Design review of a nanobody against DnaJ

The target is the molecular chaperone DnaJ from Verrucomicrobiota, possibly a single domain of it.

Target sequence: MRSEIFRERVAKDPHNTLFRYSLGQALFDEKAYADAQEHLELCVNSRDDWMMPRILLGKVLLETGDTAAAKPILEDALQLAVVQHHDDPAAELRSILEDLN

Starting nanobody, numbered sequentially along the chain: QVQLQESGGGLVQAGGSLRLSCTTSGRDSDLLSMSWFRQAPGEEREFVGAILIYYGLAYYADSVKGRFTISRDNAKNTFYLQMNSLKTEDTAVYYCAAAKRYFRVRRAPNYDYWGQGTQVTVSS

In silico complex, binder last:
């Protein structure tokens, strides 16, 4: 499984946030949401300006039914998408957030 | 219940150093994150840095990265904030905070337990 490759890379270099993000993404794609959440939270916690792990963490929380936790992280992601000029992610996030209300 | 006590604040000249301490007591064995926040007069509370206790990973606000370091002494239930190369804009009340989770550790609502704060004043 792709997640096992990235888990090994993270074990050898635990401060490498790109490897950790790749692990979180692979776990998300494999529908291992509880495990994905752990690693995506670490990515979110590592930087306040990183949009992608916030989008994936929000989606994980929606998939596990925790809408109350998902909303603030998706709002953080939307703010980053706007400030960083990522028009397509911003449009997707606005749509997701409107559907949660 | 967890109780937090900051110490080590004071007056220091710009370019100087201070070390703050945060001692935990009570039922602190299940804490998962610990952080420092600061608040200057008329400003909102600002994230300074956090440590994820299980992972031993520390994160910092960009404004303090490279100057401030969080460390832990497990034997004394104490976390430290080492502040080097202090600037007048570092003047604030510094708070330690702790939580039993790792969710959005850069944001104040993550934290359930707060100290009363210690004043740091950096003079020019």

All structures and outcomes here are computed predictions, and none has been confirmed by experiment.

1. The first mutant changes the binder's tyrosine 54 to lysine in CDR2, and tyrosine 102 to glutamine and arginine 104 to tyrosine in CDR3. Tyr54 has no steady contact, the Tyr102 backbone hydrogen-bonds to target Asn45, and Arg104 rests on target Ile73 and pairs with Asp76. Predicted affinity increases, making this the running best. Lys54 forms a salt bridge with target Glu38, and Gln102 adds a hydrogen bond to Glu41. Tyr104 lies against target Val44 and Ile73, bonding to Asp76 and, through its backbone, Asn45. The added polar contacts probably help, though no change is isolated.

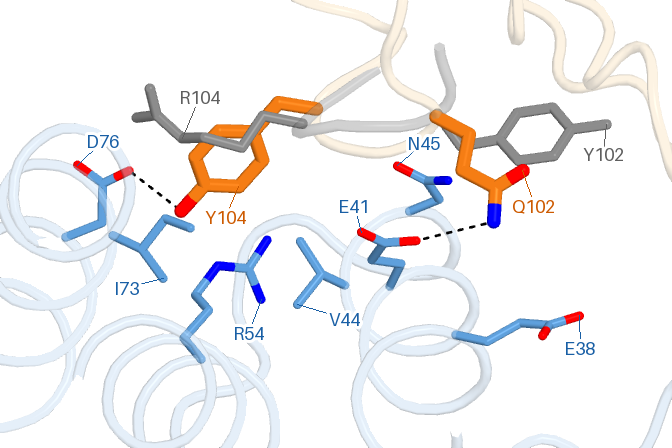
Arginine 104 to tyrosine and tyrosine 102 to glutamine, with old side chains gray, new ones orange, and target residues including Glu41, Asn45 and Asp76 blue. Dashes in these pictures mark polar contacts in a single prediction; the text counts only contacts that most of the models share.

2. In CDR3, phenylalanine 103 goes to lysine, arginine 106 to histidine and arginine 107 to serine. Phe103 sits against target Glu41, Leu57 and Ile73, Arg106 grazes Asn45 and Asp48, and Arg107 pairs with Asp76. The mutant ranks far lower and has no reliable placement on the target. Putting a charge on a largely nonpolar patch and removing a salt bridge are both plausible causes.

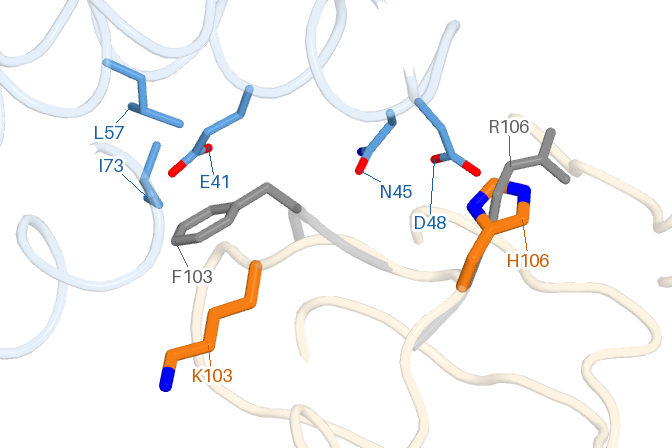
Phenylalanine 103 to lysine and arginine 106 to histidine, overlaid on the earlier pose near target Asp48, Leu57 and Ile73.

3. This mutant changes lysine 54 to leucine and glutamine 102 to asparagine. The old side chains engage target Glu38 and Glu41, respectively. The pair is computed to be unfavorable. Both interactions vanish, although the backbone bond to target Asn45 survives and binder Tyr104 gains a bond to target Arg54. Leucine cannot pair with an acid, and asparagine is probably too short to reach Glu41.

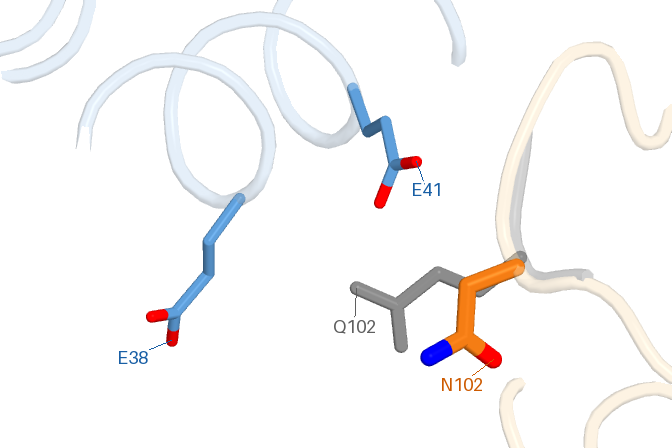
Glutamine 102 to asparagine, beside target Glu38 and Glu41.

4. The only change is tyrosine 55 to lysine, in CDR2. Tyr55 hydrogen-bonds to target Glu38 and leans on it and Leu42. Predicted affinity is essentially unchanged, and the running best stands. Lys55 touches Leu42 and forms a salt bridge with Glu38, but binder Lys54 loses its own, and other contacts shift. One lysine seems merely to take over from the other.

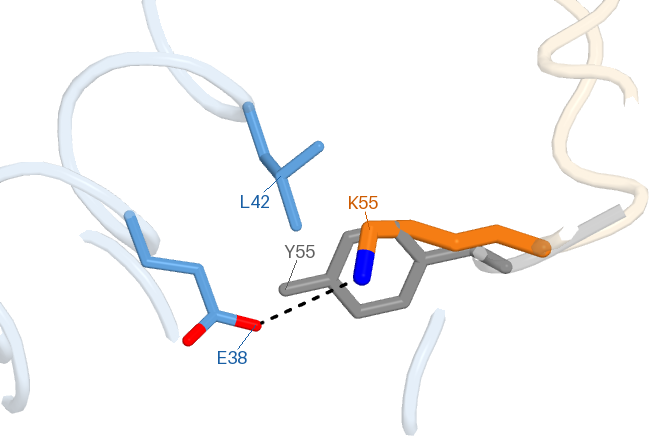
Tyrosine 55 to lysine, with target Glu38 and Leu42.

5. Leucine 52 to tryptophan in CDR2 comes with valine 105 to asparagine in CDR3. Leu52 contacts target Leu42, while Val105 rests on target Asn45 and bonds to it through the backbone. Predicted affinity decreases sharply, and no dependable pose emerges. Tryptophan may crowd the target helix, or asparagine may fit poorly where a compact nonpolar group sits.

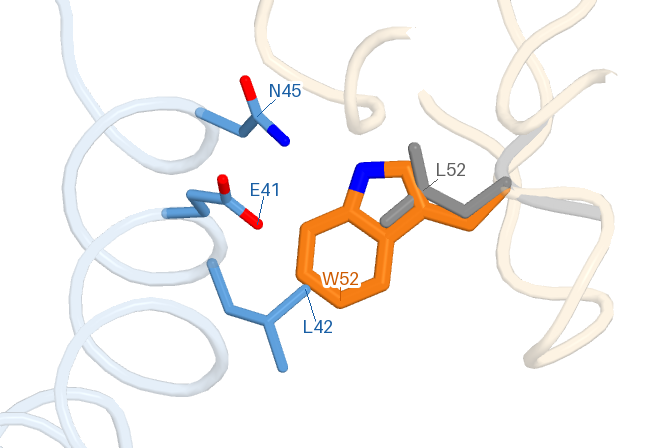
Leucine 52 to tryptophan, overlaid on the earlier pose near target Glu41, Leu42 and Asn45.

6. The changes are tyrosine 59 to alanine in CDR2, tyrosine 104 to phenylalanine and valine 105 to threonine. All three old residues contact target Asn45, and Tyr104 also meets Val44, Ile73 and Asp76. The set is expected to reduce affinity greatly. The binder's position becomes uncertain, perhaps because several supports around Asn45 are disturbed at once.

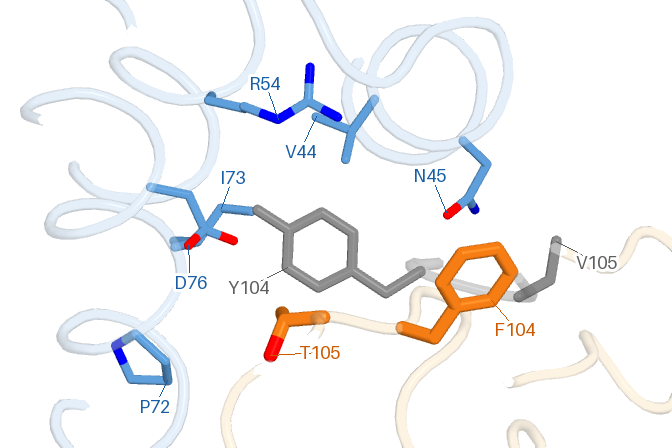
Tyrosine 104 to phenylalanine and valine 105 to threonine, with target Val44, Asn45, Ile73 and Asp76.

7. Here lysine 54 goes to histidine, phenylalanine 103 to leucine and valine 105 to threonine. On the target, Lys54 pairs with Glu38, Phe103 covers Glu41, Leu57 and Ile73, and Val105 holds Asn45. The combination is computed to be strongly unfavorable, with no trustworthy pose. Mostly neutral histidine would weaken the salt bridge, and Thr105 recurs from mutant 6, but the cause remains open.

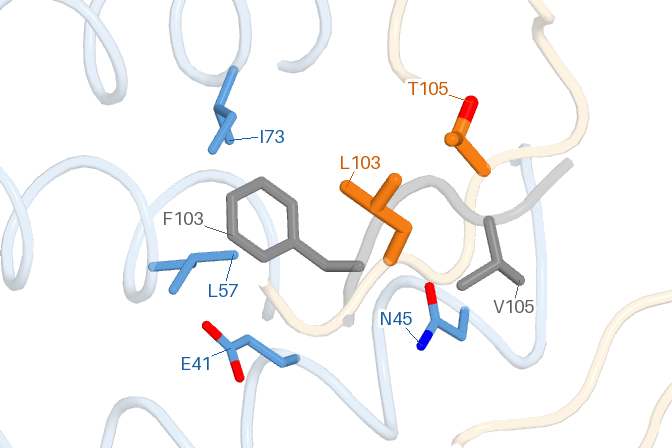
Phenylalanine 103 to leucine and valine 105 to threonine, overlaid on the earlier pose near target Glu41, Asn45, Leu57 and Ile73.

8. Tyrosine 104 to phenylalanine now comes alone. Tyr104 touches target Val44 and Ile73 and bonds to Asn45 and Asp76. This mutant ranks lower. Phe104 keeps the Asn45 and Ile73 contacts but leaves Val44 and lies against Asp76 without a hydrogen bond. The hydroxyl therefore appears useful as a donor to that acid.

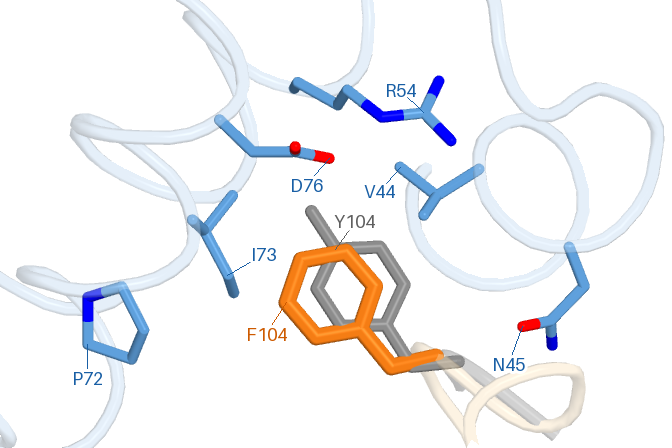
Tyrosine 104 to phenylalanine, among target Val44, Asn45, Ile73 and Asp76.

9. This mutant combines tyrosine 55 to lysine, phenylalanine 103 to tyrosine and valine 105 to glutamine. Tyr55 meets target Glu38 and Leu42, Phe103 the patch around target Leu57, and Val105 target Asn45. Predicted affinity decreases steeply, and the complex has no well-defined arrangement. Since Lys55 alone is neutral, the larger, more polar side chains at 103 and 105 are the likelier causes.

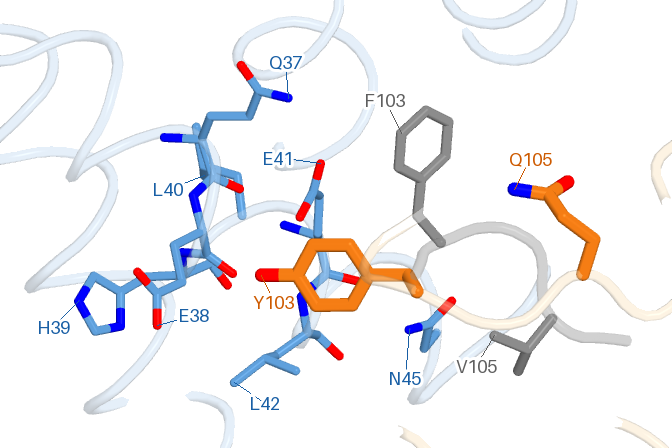
Phenylalanine 103 to tyrosine and valine 105 to glutamine, overlaid on the earlier pose near target Glu41, Leu42 and Asn45.

10. In CDR2, tyrosine 55 goes to aspartate and tyrosine 59 to leucine. Tyr55 engages target Glu38 and Leu42, and Tyr59 lies on Asn45. These changes are expected to reduce affinity. Leu59 keeps its contact, but Asp55 puts a negative charge beside Glu38, and binder Arg107 comes close to target Arg54. Repulsion and the lost Leu42 contact are likely reasons.

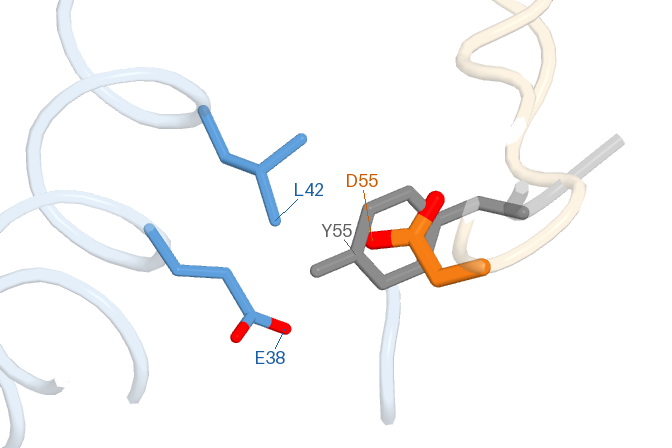
Tyrosine 55 to aspartate, with target Glu38 and Leu42.

11. The single change is the binder's leucine 57 to isoleucine, at a CDR2 position that only brushes target His15 and Leu42. The mutant ranks about level with the running best and is not kept. Ile57 makes no steady contact, and there is probably little to lose in swapping these equally sized side chains.

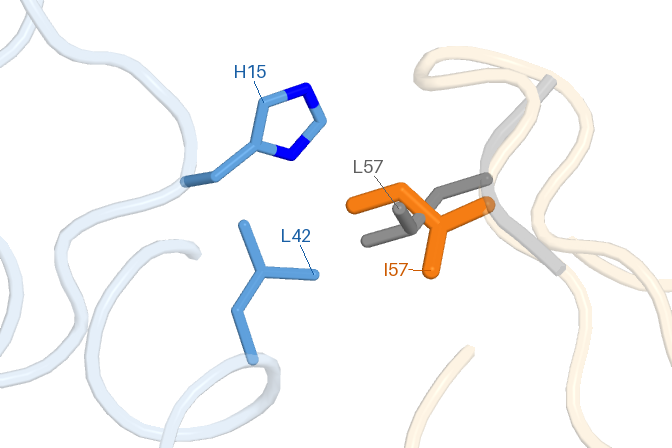
Binder leucine 57 to isoleucine, near target His15 and Leu42.

12. In CDR3, lysine 100 to glutamate accompanies glutamine 102 to isoleucine. Lys100 has no lasting target contact, whereas Gln102 bonds to target Glu41 and Asn45. Predicted affinity decreases. Glu100 also finds no partner, and Ile102 keeps only the backbone bond to Asn45. Binder Arg106 gains a salt bridge with target Asp48, but as in mutant 3, losing the Glu41 bond may be costly.

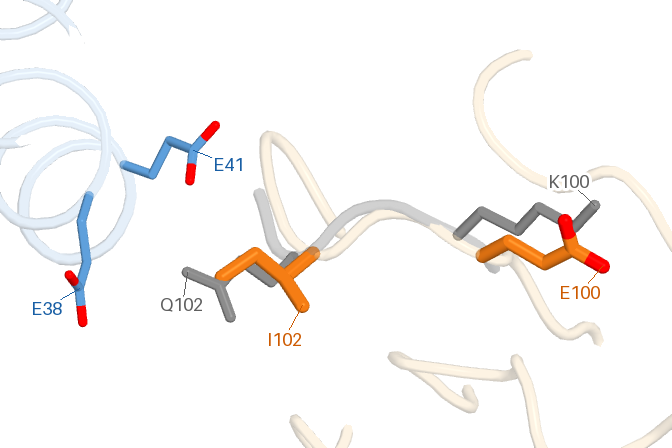
Glutamine 102 to isoleucine and lysine 100 to glutamate, with target Glu38 and Glu41.

13. The changes are tyrosine 55 to phenylalanine and phenylalanine 103 to leucine. Tyr55 bonds to target Glu38 and touches Leu42, while Phe103 contacts target Glu41, Leu57 and Ile73. The pair is computed to be favorable and joins the running best. Phe55 stays against Glu38 and Leu42 without the hydrogen bond. Leu103 keeps its predecessor's partners and adds target Val44, while binder Tyr104 leaves Ile73. Leucine may fit this patch better, though either change could be responsible. Its presence here suggests it is not the sole problem in mutant 7.

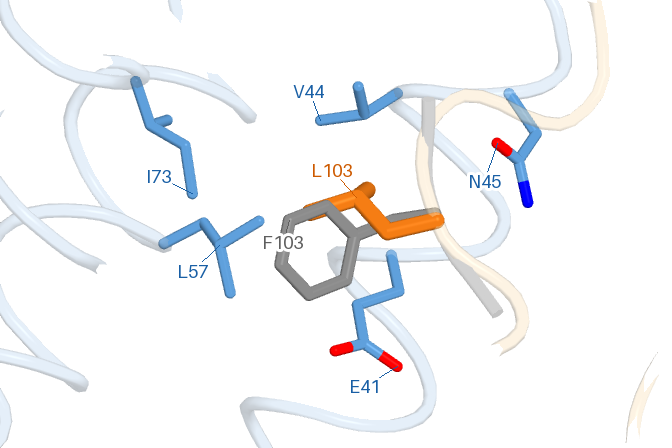
Phenylalanine 103 to leucine, among target Glu41, Val44, Leu57 and Ile73.

14. Next comes the binder's leucine 57 to valine. In the running best, this leucine rests against target loop residues Pro14 and His15. The change is expected to enhance affinity and is carried forward. Val57 contacts target His15 and Leu42, binder Phe55 reaches target His39, and binder Tyr59 bonds to the Leu42 backbone. The shorter side chain may let CDR2 settle closer to the helix.

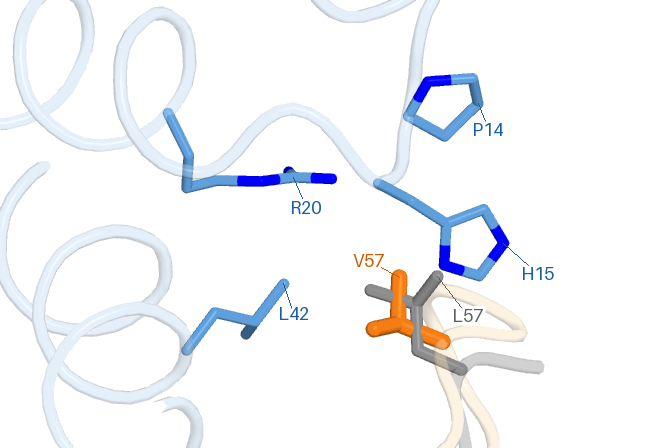
Binder leucine 57 to valine, with target Pro14, His15, Arg20 and Leu42.

15. This mutant changes leucine 103 to arginine and arginine 106 to glutamine. Leu103 nestles among target Glu41, Val44, Leu57 and Ile73, and Arg106 bonds to the Asn45 backbone. It ranks far lower, and the binder cannot be placed with confidence. As in mutant 2, a charge probably suits the nonpolar patch poorly, but both mutants also remove Arg106.

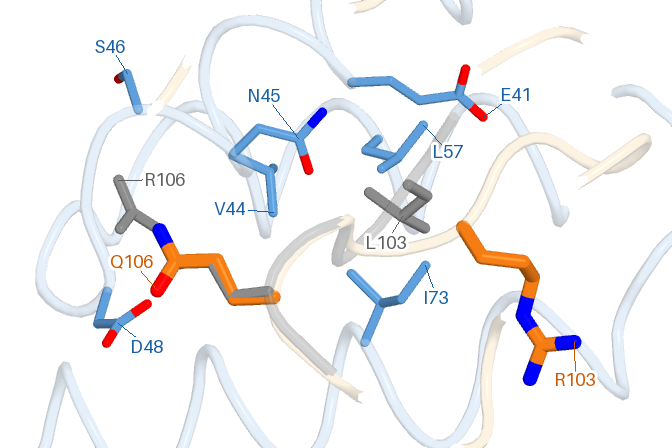
Leucine 103 to arginine and arginine 106 to glutamine, overlaid on the earlier pose near target Val44, Asn45, Leu57 and Ile73.

16. In CDR2, leucine 52 goes to valine and glycine 56 to aspartate. Leu52 sits on target Leu42, and Gly56 skims target His15. The mutant ranks higher and becomes the running best. Both new residues keep those contacts, while binder Val57 eases away from His15 and Leu42, and binder Leu103 leaves target Ile73. The contacts do not explain the gain.

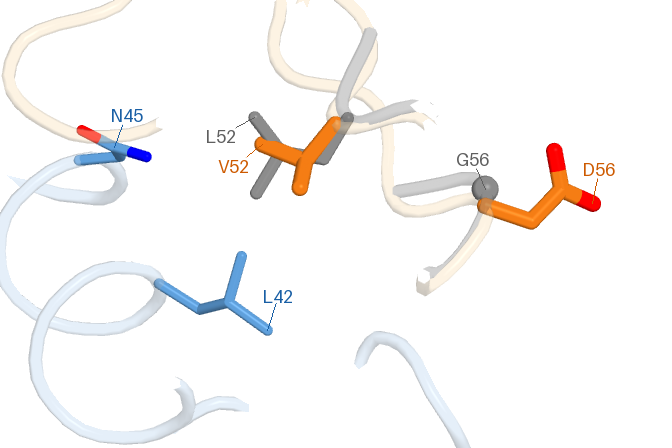
Leucine 52 to valine and glycine 56 to aspartate, with target Leu42 and Asn45.

17. Three CDR2 changes come together: phenylalanine 55 to tyrosine, valine 57 to tyrosine and alanine 58 to threonine. Phe55 covers target Glu38, His39 and Leu42, Val57 lightly meets Pro14, His15, Arg20 and Leu42, and Ala58 grazes His15. Predicted affinity decreases greatly. Yet Tyr55 regains the Glu38 bond, Tyr57 presses on His15, Arg20 and Leu42, and Thr58 remains peripheral. These contacts do not account for the loss, although bulk at 57 may strain the fit.

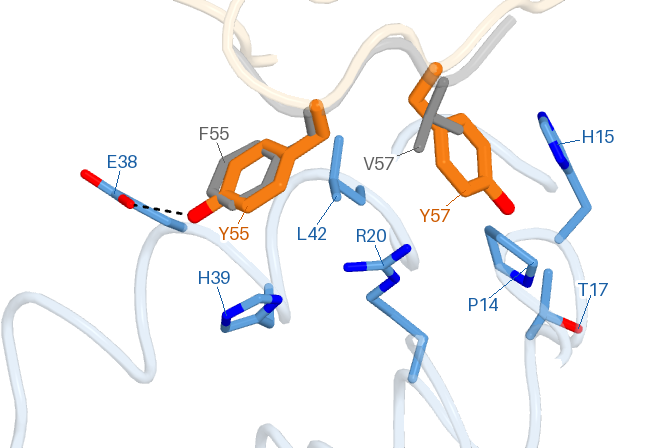
Phenylalanine 55 to tyrosine and valine 57 to tyrosine, among target His15, Arg20, Glu38 and Leu42.

18. Valine 57 to serine replaces a binder side chain in faint contact with target Pro14, His15, Arg20 and Leu42. The change is computed to be unfavorable and is dropped. Ser57 brushes only Leu42, although binder Leu103 recovers target Ile73. Some nonpolar bulk at 57 seems useful even where contact is light.

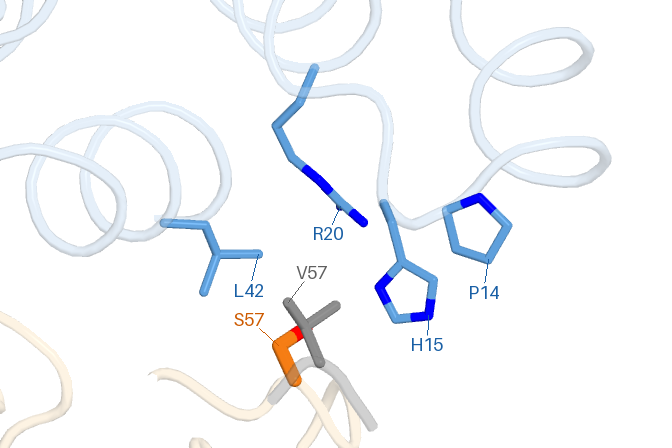
Binder valine 57 to serine, with target Pro14, His15, Arg20 and Leu42.

The overall best is mutant 16, which also carries the changes of mutants 1, 13 and 14. It ranks far higher than the start and has a confidently predicted interface.

Final sequence: QVQLQESGGGLVQAGGSLRLSCTTSGRDSDLLSMSWFRQAPGEEREFVGAIVIKFDVAYYADSVKGRFTISRDNAKNTFYLQMNSLKTEDTAVYYCAAAKRQLYVRRAPNYDYWGQGTQVTVSS

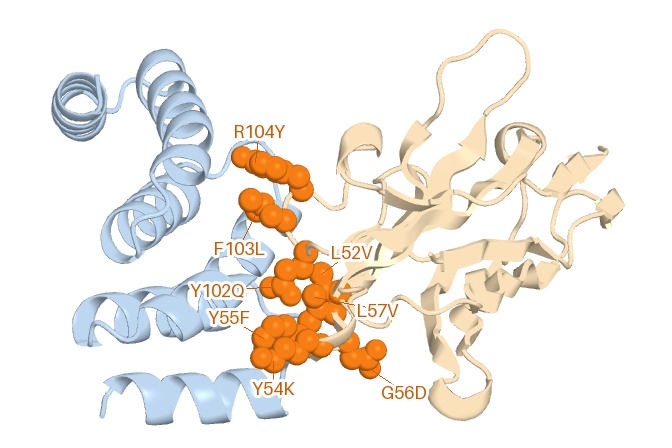
The whole final complex, with the target pale blue, the binder pale orange and side chains that differ from the start as orange spheres.

The predictions favor a binder that grips the target helix from Glu38 to Ser46 with CDR2 and CDR3. Target Asn45 is the hub, bonding to the binder backbone at 102, 104 and 105. The surrounding target acids favor positive or hydrogen-bonding partners: lysine at binder position 54 for Glu38, glutamine at 102 for Glu41, and tyrosine at 104 and arginine at 107 for Asp76. Of these, only the Tyr104 hydroxyl is tested alone.

Nonpolar side chains complete the modelled interface. Binder Val52, Phe55 and Tyr59 gather around target Leu42, and binder Leu103 covers target Val44 and Leu57. At binder position 57, the predictions favor a small nonpolar residue, with valine the best tried. They argue against an acid at 55, great bulk at 52 or 57, a positive charge at 103, polar replacements for Val105 and removal of Arg106, although each of these cautions rests on mutants with several changes.